# Covering an exposed hydrophobic helix with a minibinder

How does a small protein grip an oily surface that has charged groups beside it? It must bury nonpolar side chains without stripping water from charges it cannot pair. That is the problem posed by this site on an archaeal protein of the alkyl hydroperoxide reductase/thiol specific antioxidant/Mal allergen family.

The target: MAQISASLIGQRFPAIKGRSLAGDEVTFPDDLSGKVTLVVVAMERSAQPRVDSWISPFRDAFAGLDGYAWYEVPVIDRKIGFFLSGMIDAGMRAGIPPAVHGSVVTVYGNTRGIMNALGIADHSTASAFLLDQEGVVRLRGEGYGGEEAIREMVAAARRLAGE

The 80-residue starting binder: MNIEKLIEILEKGLEENNESAGKEFNKAWATDKEMSKKTRKKIFEKLLKAAEKAYEEYGEDLDFRIIIKALLKVLKKAAA

This is the structural model for those sequences.
């Protein structure tokens, strides 16, 4: 029996610390308290289209509204980060509008440990997590956010926020 | 030219088995004003690809020496 923890639903998101491209330290889930939040995790640059398929429509639905947040969380091995974190962060800042920098949180850490804690089996995918106001995972998706999956995610977020 | 400086930092890191080579490497990259944006982008992509390949190959056995050697291979080829 392969134990992939797709069942984080109903549990608080694991404690994971990163730094946004705007320079802020962000600790998931504690720093998200009070907001319905979409968190999309990826370990490979090739997963960016998958990440965008979730983040873009969620942001479009909720930008300007109180009570919602979204984060892209690239996870990179800490040993790679020791040599290349400056280059990696600078590259992302150059390619991402400054207004979005606060929503991109890089994590230089134990990639395998983080994947295990989040129940992610495929290093190449994107993993979307919808968190309620207390950081509890209420919905998750893997890979590309198709039209139907996105509608479900957005609808769930609205219900959690009481709209 | 600054490729040679980067090589020197990494070779010193191997020679001295010195964990601080990463900090020095990042600083030298960040403060370089001689490489064009195009050259910096090209080299960065190759360095990142080499580091990612090393991670894929070694997983938890990845260490600083393996990463340094992978980055050196890229830089020495670029300097040739």
């Amino acid at each position: 029996m392969a134990q992939i923890s797709a069942s984080l639903i109903g549990q608080r998101f694991p404690a994971i610390k990163g730094r946004s491209l705007a320079g802020d330290e962000v600790t998931f889930p504690d720093d998200l308290s009070g907001k319905v939040t979409l968190v999309v995790v990826a370990m490979e640059r090739s997963a960016q289209p998958r990440v965008d398929s979730w983040i873009s429509p969620f942001r479009d639905a909720f930008a300007g509204l109180d009570g919602y947040a979204w984060y892209e969380v690239p996870v990179i091995d800490r040993k790679i980060g020791f040599f290349l974190s400056g280059m990696i962060d600078a590259g992302m800042r150059a390619g991402i509008p400054p207004a979005v920098h606060g929503s991109v949180v890089t994590v230089y850490g134990n990639t395998r440990g983080i994947m295990n804690a989040l129940g992610i089996a495929d290093h190449s995918t994107a993993s979307a997590f919808l968190l309620d106001q207390e950081g509890v995972v209420r919905l998750r998706g893997e890979g590309y956010g198709g039209e139907e999956a996105i509608r479900e995610m957005v609808a769930a977020a609205r219900r959690l926020a009481g709209e | 030219m600054n490729i040679e400086k980067l090589i020197e930092i990494l070779e010193k890191g191997l020679e001295e088995n010195n964990e601080s080579a990463g900090k020095e490497f990042n600083k030298a990259w960040a403060t370089d004003k001689e490489m064009s944006k195009k050259t910096r982008k090209k080299i960065f992509e190759k360095l990142l690809k080499a580091a990612e390949k090393a991670y894929e190959e070694y997983g938890e056995d990845l260490d600083f020496r393996i990463i340094i050697k992978a980055l050196l291979k890229v830089l020495k080829k670029a300097a040739a």

All structures and outcomes here are computed predictions about the interface, not measurements.

The target offers a helical patch of I80, F82, F83, L84, M87 and I88, bordered by E44, R45, D77 and K79. Binder helices 2, 3 and 4 cover it. Each mutant is made from the running best, initially the starting design.

## The central patch and the R45 edge

Should we worry that N26A, K41Q and F64P might wreck binding? Yes, binding is predicted to worsen sharply. Binder N26 hydrogen bonds to the target backbone at F82, F83 and G86, which alanine's side chain cannot do. P64 keeps target F83 but loses F82, and proline may also strain helix 4. Position 41 makes no lasting contact either way.

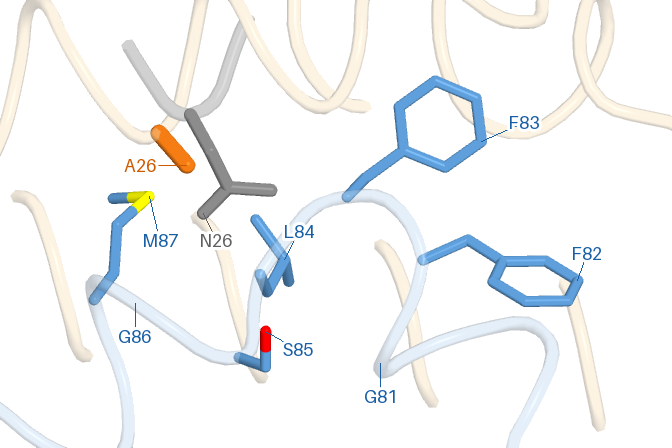
N26A near target F82, F83 and G86, with the old side chain gray, the new one orange and target residues blue. The close-ups each come from a single predicted structure, whose polar contacts are dashed; the text counts only contacts that most of the models share.

Should we expect E45A with L62V to boost binding? No, expect a decline. Alanine removes the binder's salt bridge from position 45 to target R45, while V62 still rests against target K79. Leaving position 45 without any contact is a plausible cause, though the shorter valine may contribute.

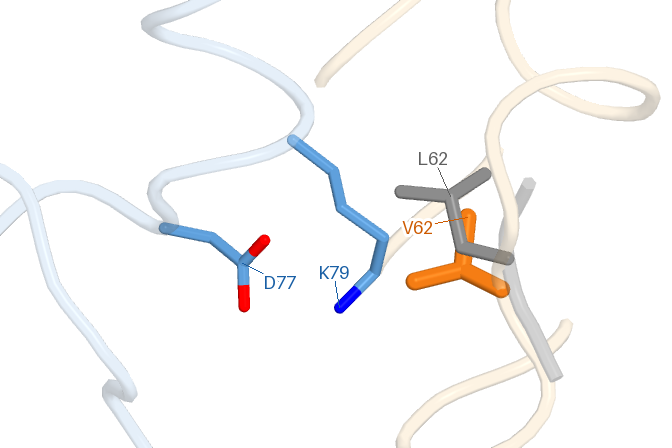
L62V beside target D77 and K79.

What happens to affinity when E19P, E45N and E56H are introduced? Predicted affinity holds steady. N45 hydrogen bonds to target R45 in place of the salt bridge, H56 newly hydrogen bonds to target E44 and H123, and P19 grazes target F83. Binder N26 loses some bonds to the target backbone, so gains and losses may cancel.

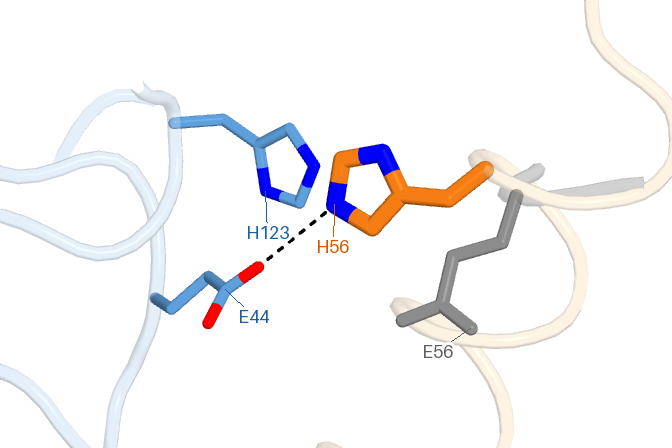
E56H beside target E44 and H123.

Is the F44M, L48M, E52D mutant likely to gain or lose affinity? Likely neither; modelled affinity holds. M44 keeps target M87 but lets go of I88, which binder M48 still covers. D52 preserves a salt bridge to target R45, although binder E45 loses its own. Similar chemistry seems to do a similar job.

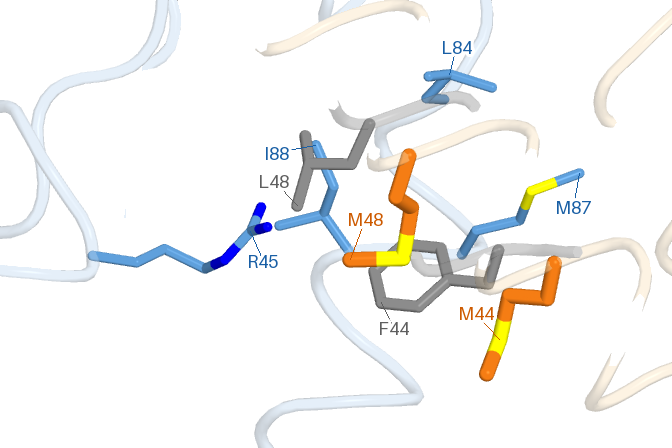
L48M and F44M near target R45, M87 and I88.

Does the N26M, W29F, F64H mutant bind more or less avidly than the running best? Far less avidly, by prediction. The original residues bond to the target's backbone and cover its F82, F83 and M87. The mutant cannot be placed reliably on the target, so there are no new contacts to interpret.

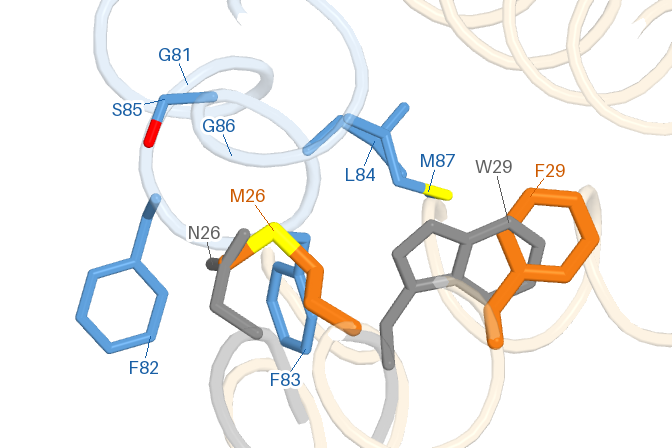
N26M and W29F near target F82, F83, G86 and M87.

How do F44N, Y55L and F64H look for binding? Poor; computed binding deteriorates. N44 loses target I88 and H64 loses target F82, while L55 keeps target D77 and adds I80. Polar side chains probably make a poorer cover for this oily patch than the phenylalanines they replace.

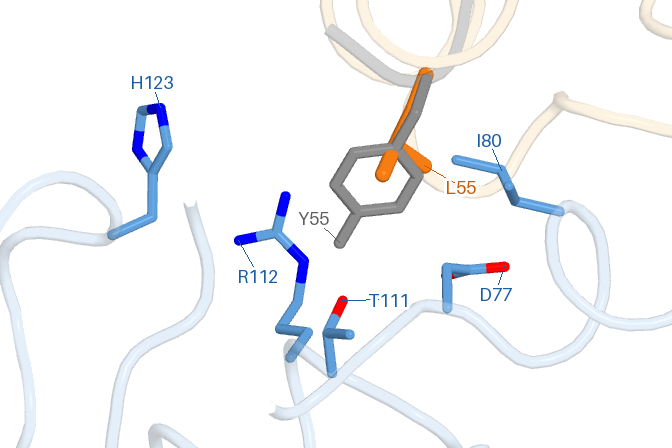
Y55L near target D77, I80 and T111.

## The target's phenylalanine pair and E44 loop

Is there reason to fear that G22L, K23F and E56H will spoil binding? No, they are predicted to enhance it, and this mutant becomes the running best. Where glycine and lysine only brush the target, L22 lies against its F83 and F23 against both F82 and F83. H56 meets target E44 and H123. The binder shifts, and its N26 gives up some hydrogen bonds. Burying the exposed rings plausibly helps, but no mutation is tested alone.

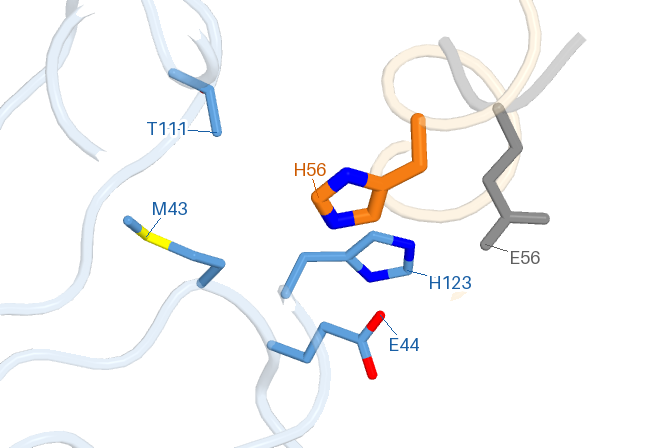
E56H among target M43, E44, T111 and H123.

Can we expect a boost from E19P, E45N and E52I? No, expect a steep decline. In the running best, E19 touches target F83, E45 pairs with target R45, and E52 bonds to that arginine's backbone. The mutant has no trustworthy bound arrangement. E19P and E45N are tolerated in an earlier mutant, which casts suspicion on isoleucine, a β-branched residue less suited to helices, but the background differs.

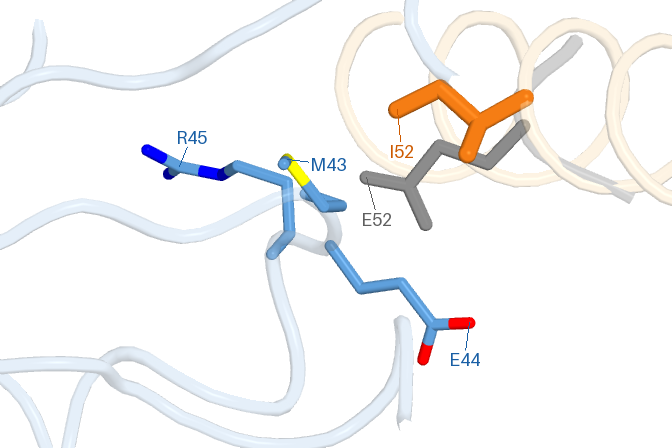
E52I, laid onto the earlier design's pose, near target M43, E44 and R45.

What becomes of affinity with K41Q and K49D? Predicted affinity rises, and both mutations are carried forward. Neither lysine holds a contact, whereas Q41 hydrogen bonds to the backbone of target G91, and D49 bonds to target S46 and lies against R45. Binder K53 also gains a salt bridge with target E44. These additions apparently outweigh placing D49 near that same negative E44.

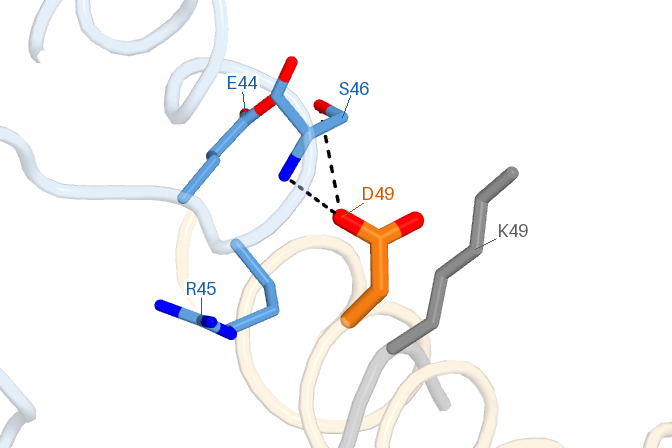
K49D beside target E44, R45 and S46.

## Along binder helix 3

Is affinity likely to climb or drop with L48F and L62I? Probably neither; the prediction stays about level. F48 keeps target R45 and I88 and reaches I76 and M92 as well, while I62 stays on target K79. Binder Q41 and D49 each lose some contact, perhaps offsetting the larger ring's reach.

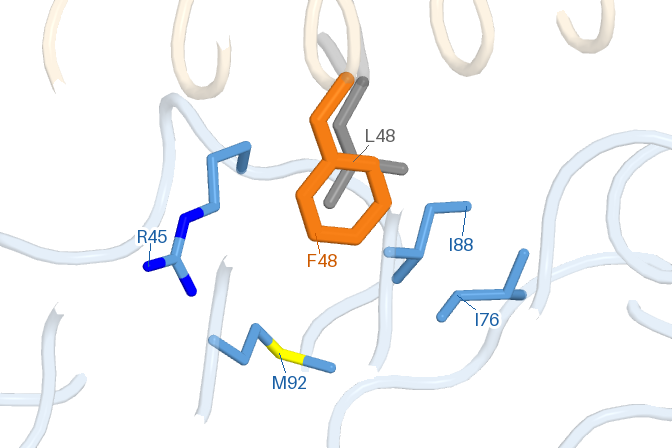
L48F among target R45, I76, I88 and M92.

Do Q41I, D49G and H56S make binding more avid or less? Much less avid, in the model. I41 trades the bond to target G91 for packing against A94 and G95. G49 loses target R45 and S46, and S56 no longer reaches target M43, E44, R112 or H123. Dismantling so much of the polar rim probably explains the fall.

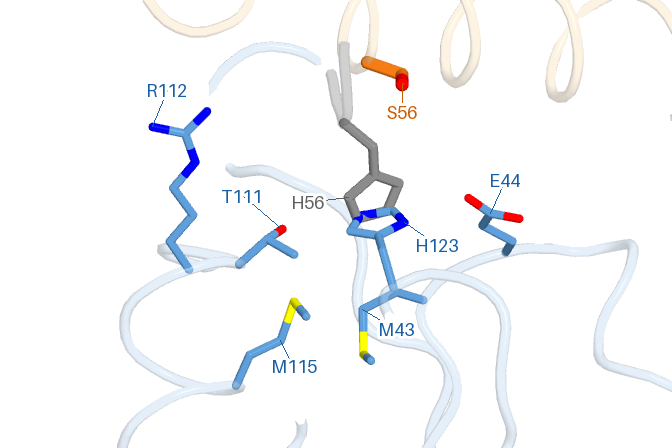
H56S near target M43, E44, R112 and H123.

How does L47G with E52K look? Very poor; predicted binding deteriorates greatly. Glycine removes the leucine's contact with target M87 and may loosen helix 3. K52 leaves target E44 and R45 for I76 and the backbone of M43 and V75, while binder D49 rearranges its contacts. Either mutation could be responsible.

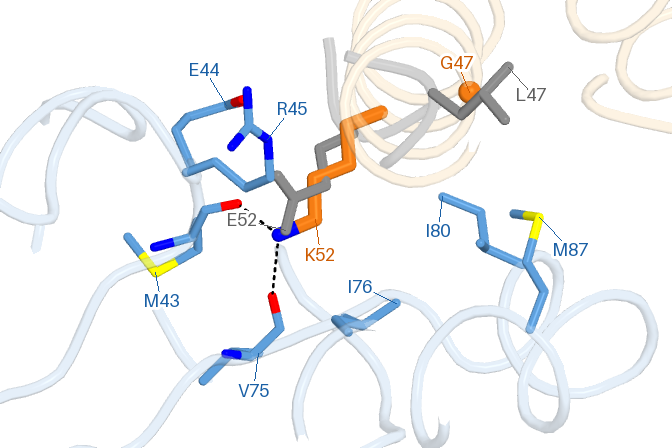
E52K and L47G near target M43, E44, R45, I76 and M87.

Should A30L, E45N and A51L make us nervous about binding? No, modelled binding improves, and all three join the running best. L30 reaches target G86, which alanine does not, and L51 extends from target I80 to L84. N45 rests against target R45 without a salt bridge, but binder D49 now supplies one. The leucines plausibly fill spare room while the arginine stays paired.

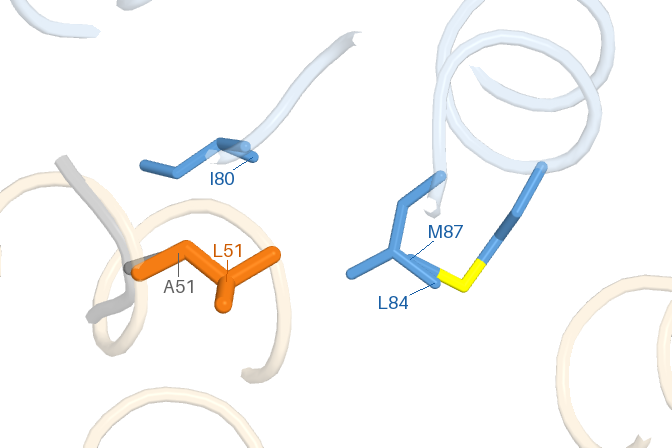
A51L beside target I80, L84 and M87.

## Binder helix 2 and the target's D77 edge

Should L22W, W29I and N45Q be expected to strengthen binding? No, a large decline is predicted. In the running best, L22 covers target F83, W29 covers target M87 and N45 touches target R45. The mutant's placement is too uncertain to read. Crowding at 22 or lost coverage at 29 are only guesses.

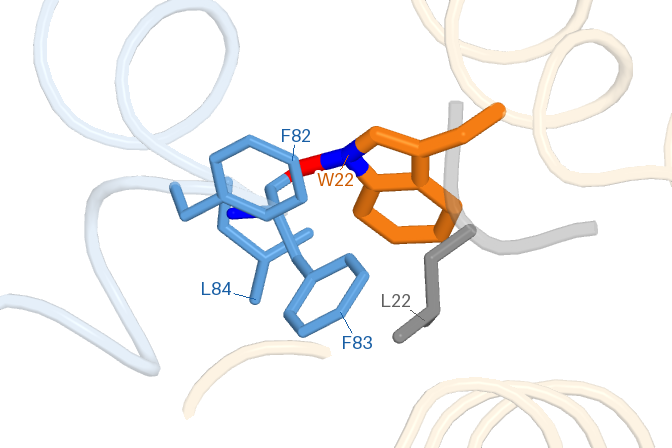
L22W near target F82, F83 and L84.

What happens to affinity on introducing Y55K and L62I? Computed affinity holds steady. Tyrosine touches target D77 and T111 and bonds to the backbone of R112. Lysine keeps only D77 but forms a salt bridge with it, apparently an even trade. I62 reproduces leucine's contacts with target K79 and I80.

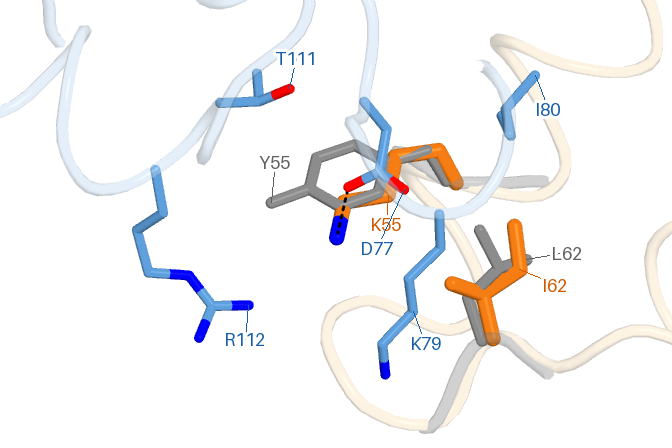
Y55K and L62I near target D77, K79, I80 and R112.

Would the F23Y, Y55H, D61F mutant gain or lose affinity? Likely neither, according to the prediction. Y23 still covers target F82 and F83, and H55 keeps target D77 and T111 without the bond to R112. Position 61 only skims target K79 with either side chain. One ring seems able to stand in for another here.

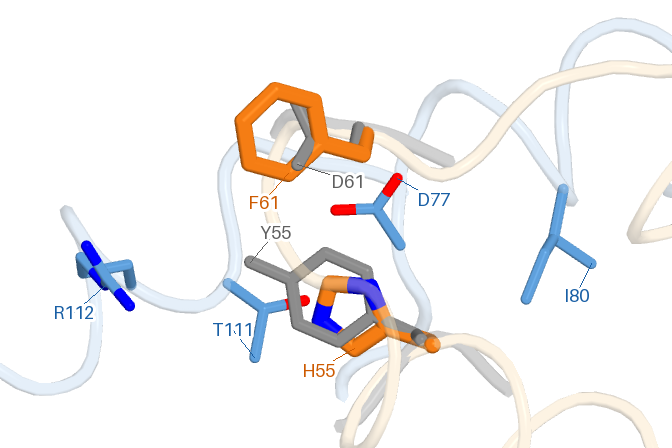
Y55H and D61F with target D77, I80, T111 and R112.

Does the E19D, E52L, Y55F mutant bind less or more avidly than the running best? About equally avidly, as modelled. D19 stays on target F83, and L52 exchanges target E44 and R45 for nonpolar contact with I76. F55 lacks the hydroxyl and loses the bond to target R112, again suggesting that this bond is dispensable.

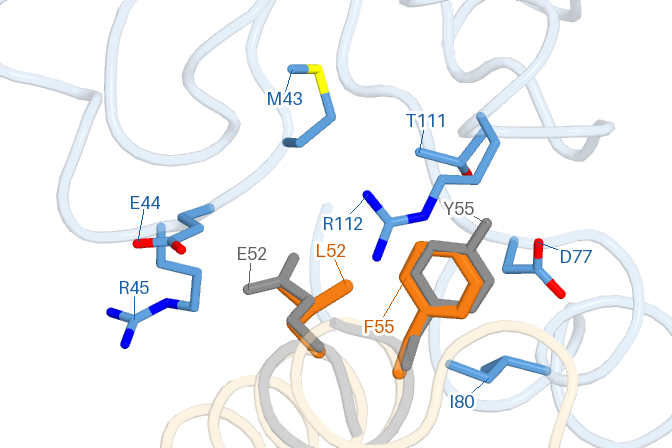
Y55F and E52L near target E44, R45, D77 and R112.

How does the pair F25L and Y55K look for binding? Unremarkable, with predicted binding essentially unchanged. L25 loses target M87 and scarcely reaches L84, while K55 again pairs with target D77. New hydrogen bonds from binder H56 to target E44 and H123 may compensate for the thinner packing.

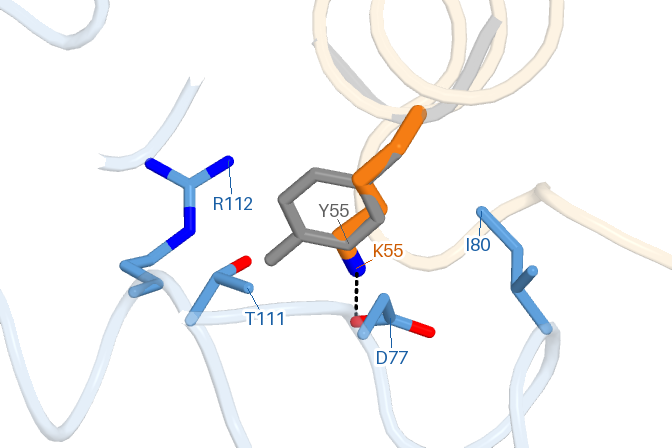
Y55K near target D77, I80, T111 and R112.

## The whole interface

The overall best design carries G22L, K23F, A30L, K41Q, E45N, K49D, A51L and E56H. It is predicted to bind far better than the start, with a confidently modelled interface.

Its sequence: MNIEKLIEILEKGLEENNESALFEFNKAWLTDKEMSKKTRQKIFNKLLDALEKAYHEYGEDLDFRIIIKALLKVLKKAAA

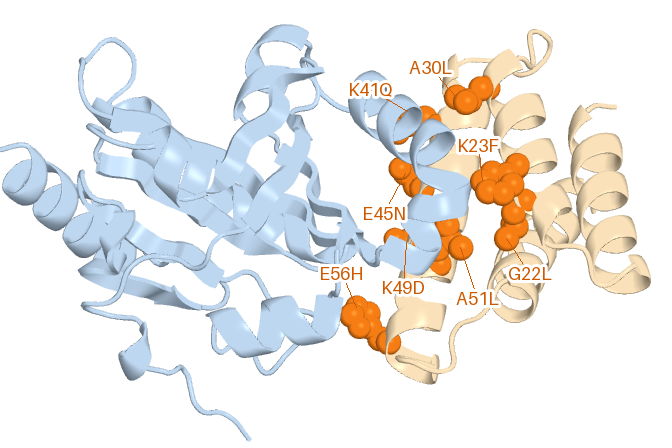
The final complex, with the target pale blue, the binder pale orange and side chains that differ from the start as orange spheres.

So what does this target want? The predictions favor a broad nonpolar cover over its helical patch. Binder L22, an aromatic ring at 23 and F64 surround target F83, with the ring at 23 also covering F82. Binder W29, F44, L47 and L48 enclose target M87 and I88, and leucines at 30 and 51 extend the cover to target G86, I80 and L84. Methionine appears acceptable at binder positions 44 and 48.

Around that core, the predictions favor polar side chains that reach a partner: N26 and Q41 for the target backbone, D49 for target R45, and H56 for target E44 and H123. Binder position 55 accepts several rings or a lysine, and 62 accepts leucine or isoleucine.

The predictions disfavor mutants that put polar residues in place of binder F44 or F64, introduce glycine at 47 or 49 or proline at 64, replace N26, or shrink W29 or H56. Mutants with tryptophan at 22, or isoleucine or lysine at 52, also fare badly, though leucine at 52 is tolerated. Because these mutations all arrive in groups, the safest reading is the general one: keep the oily patch covered and give its polar rim partners.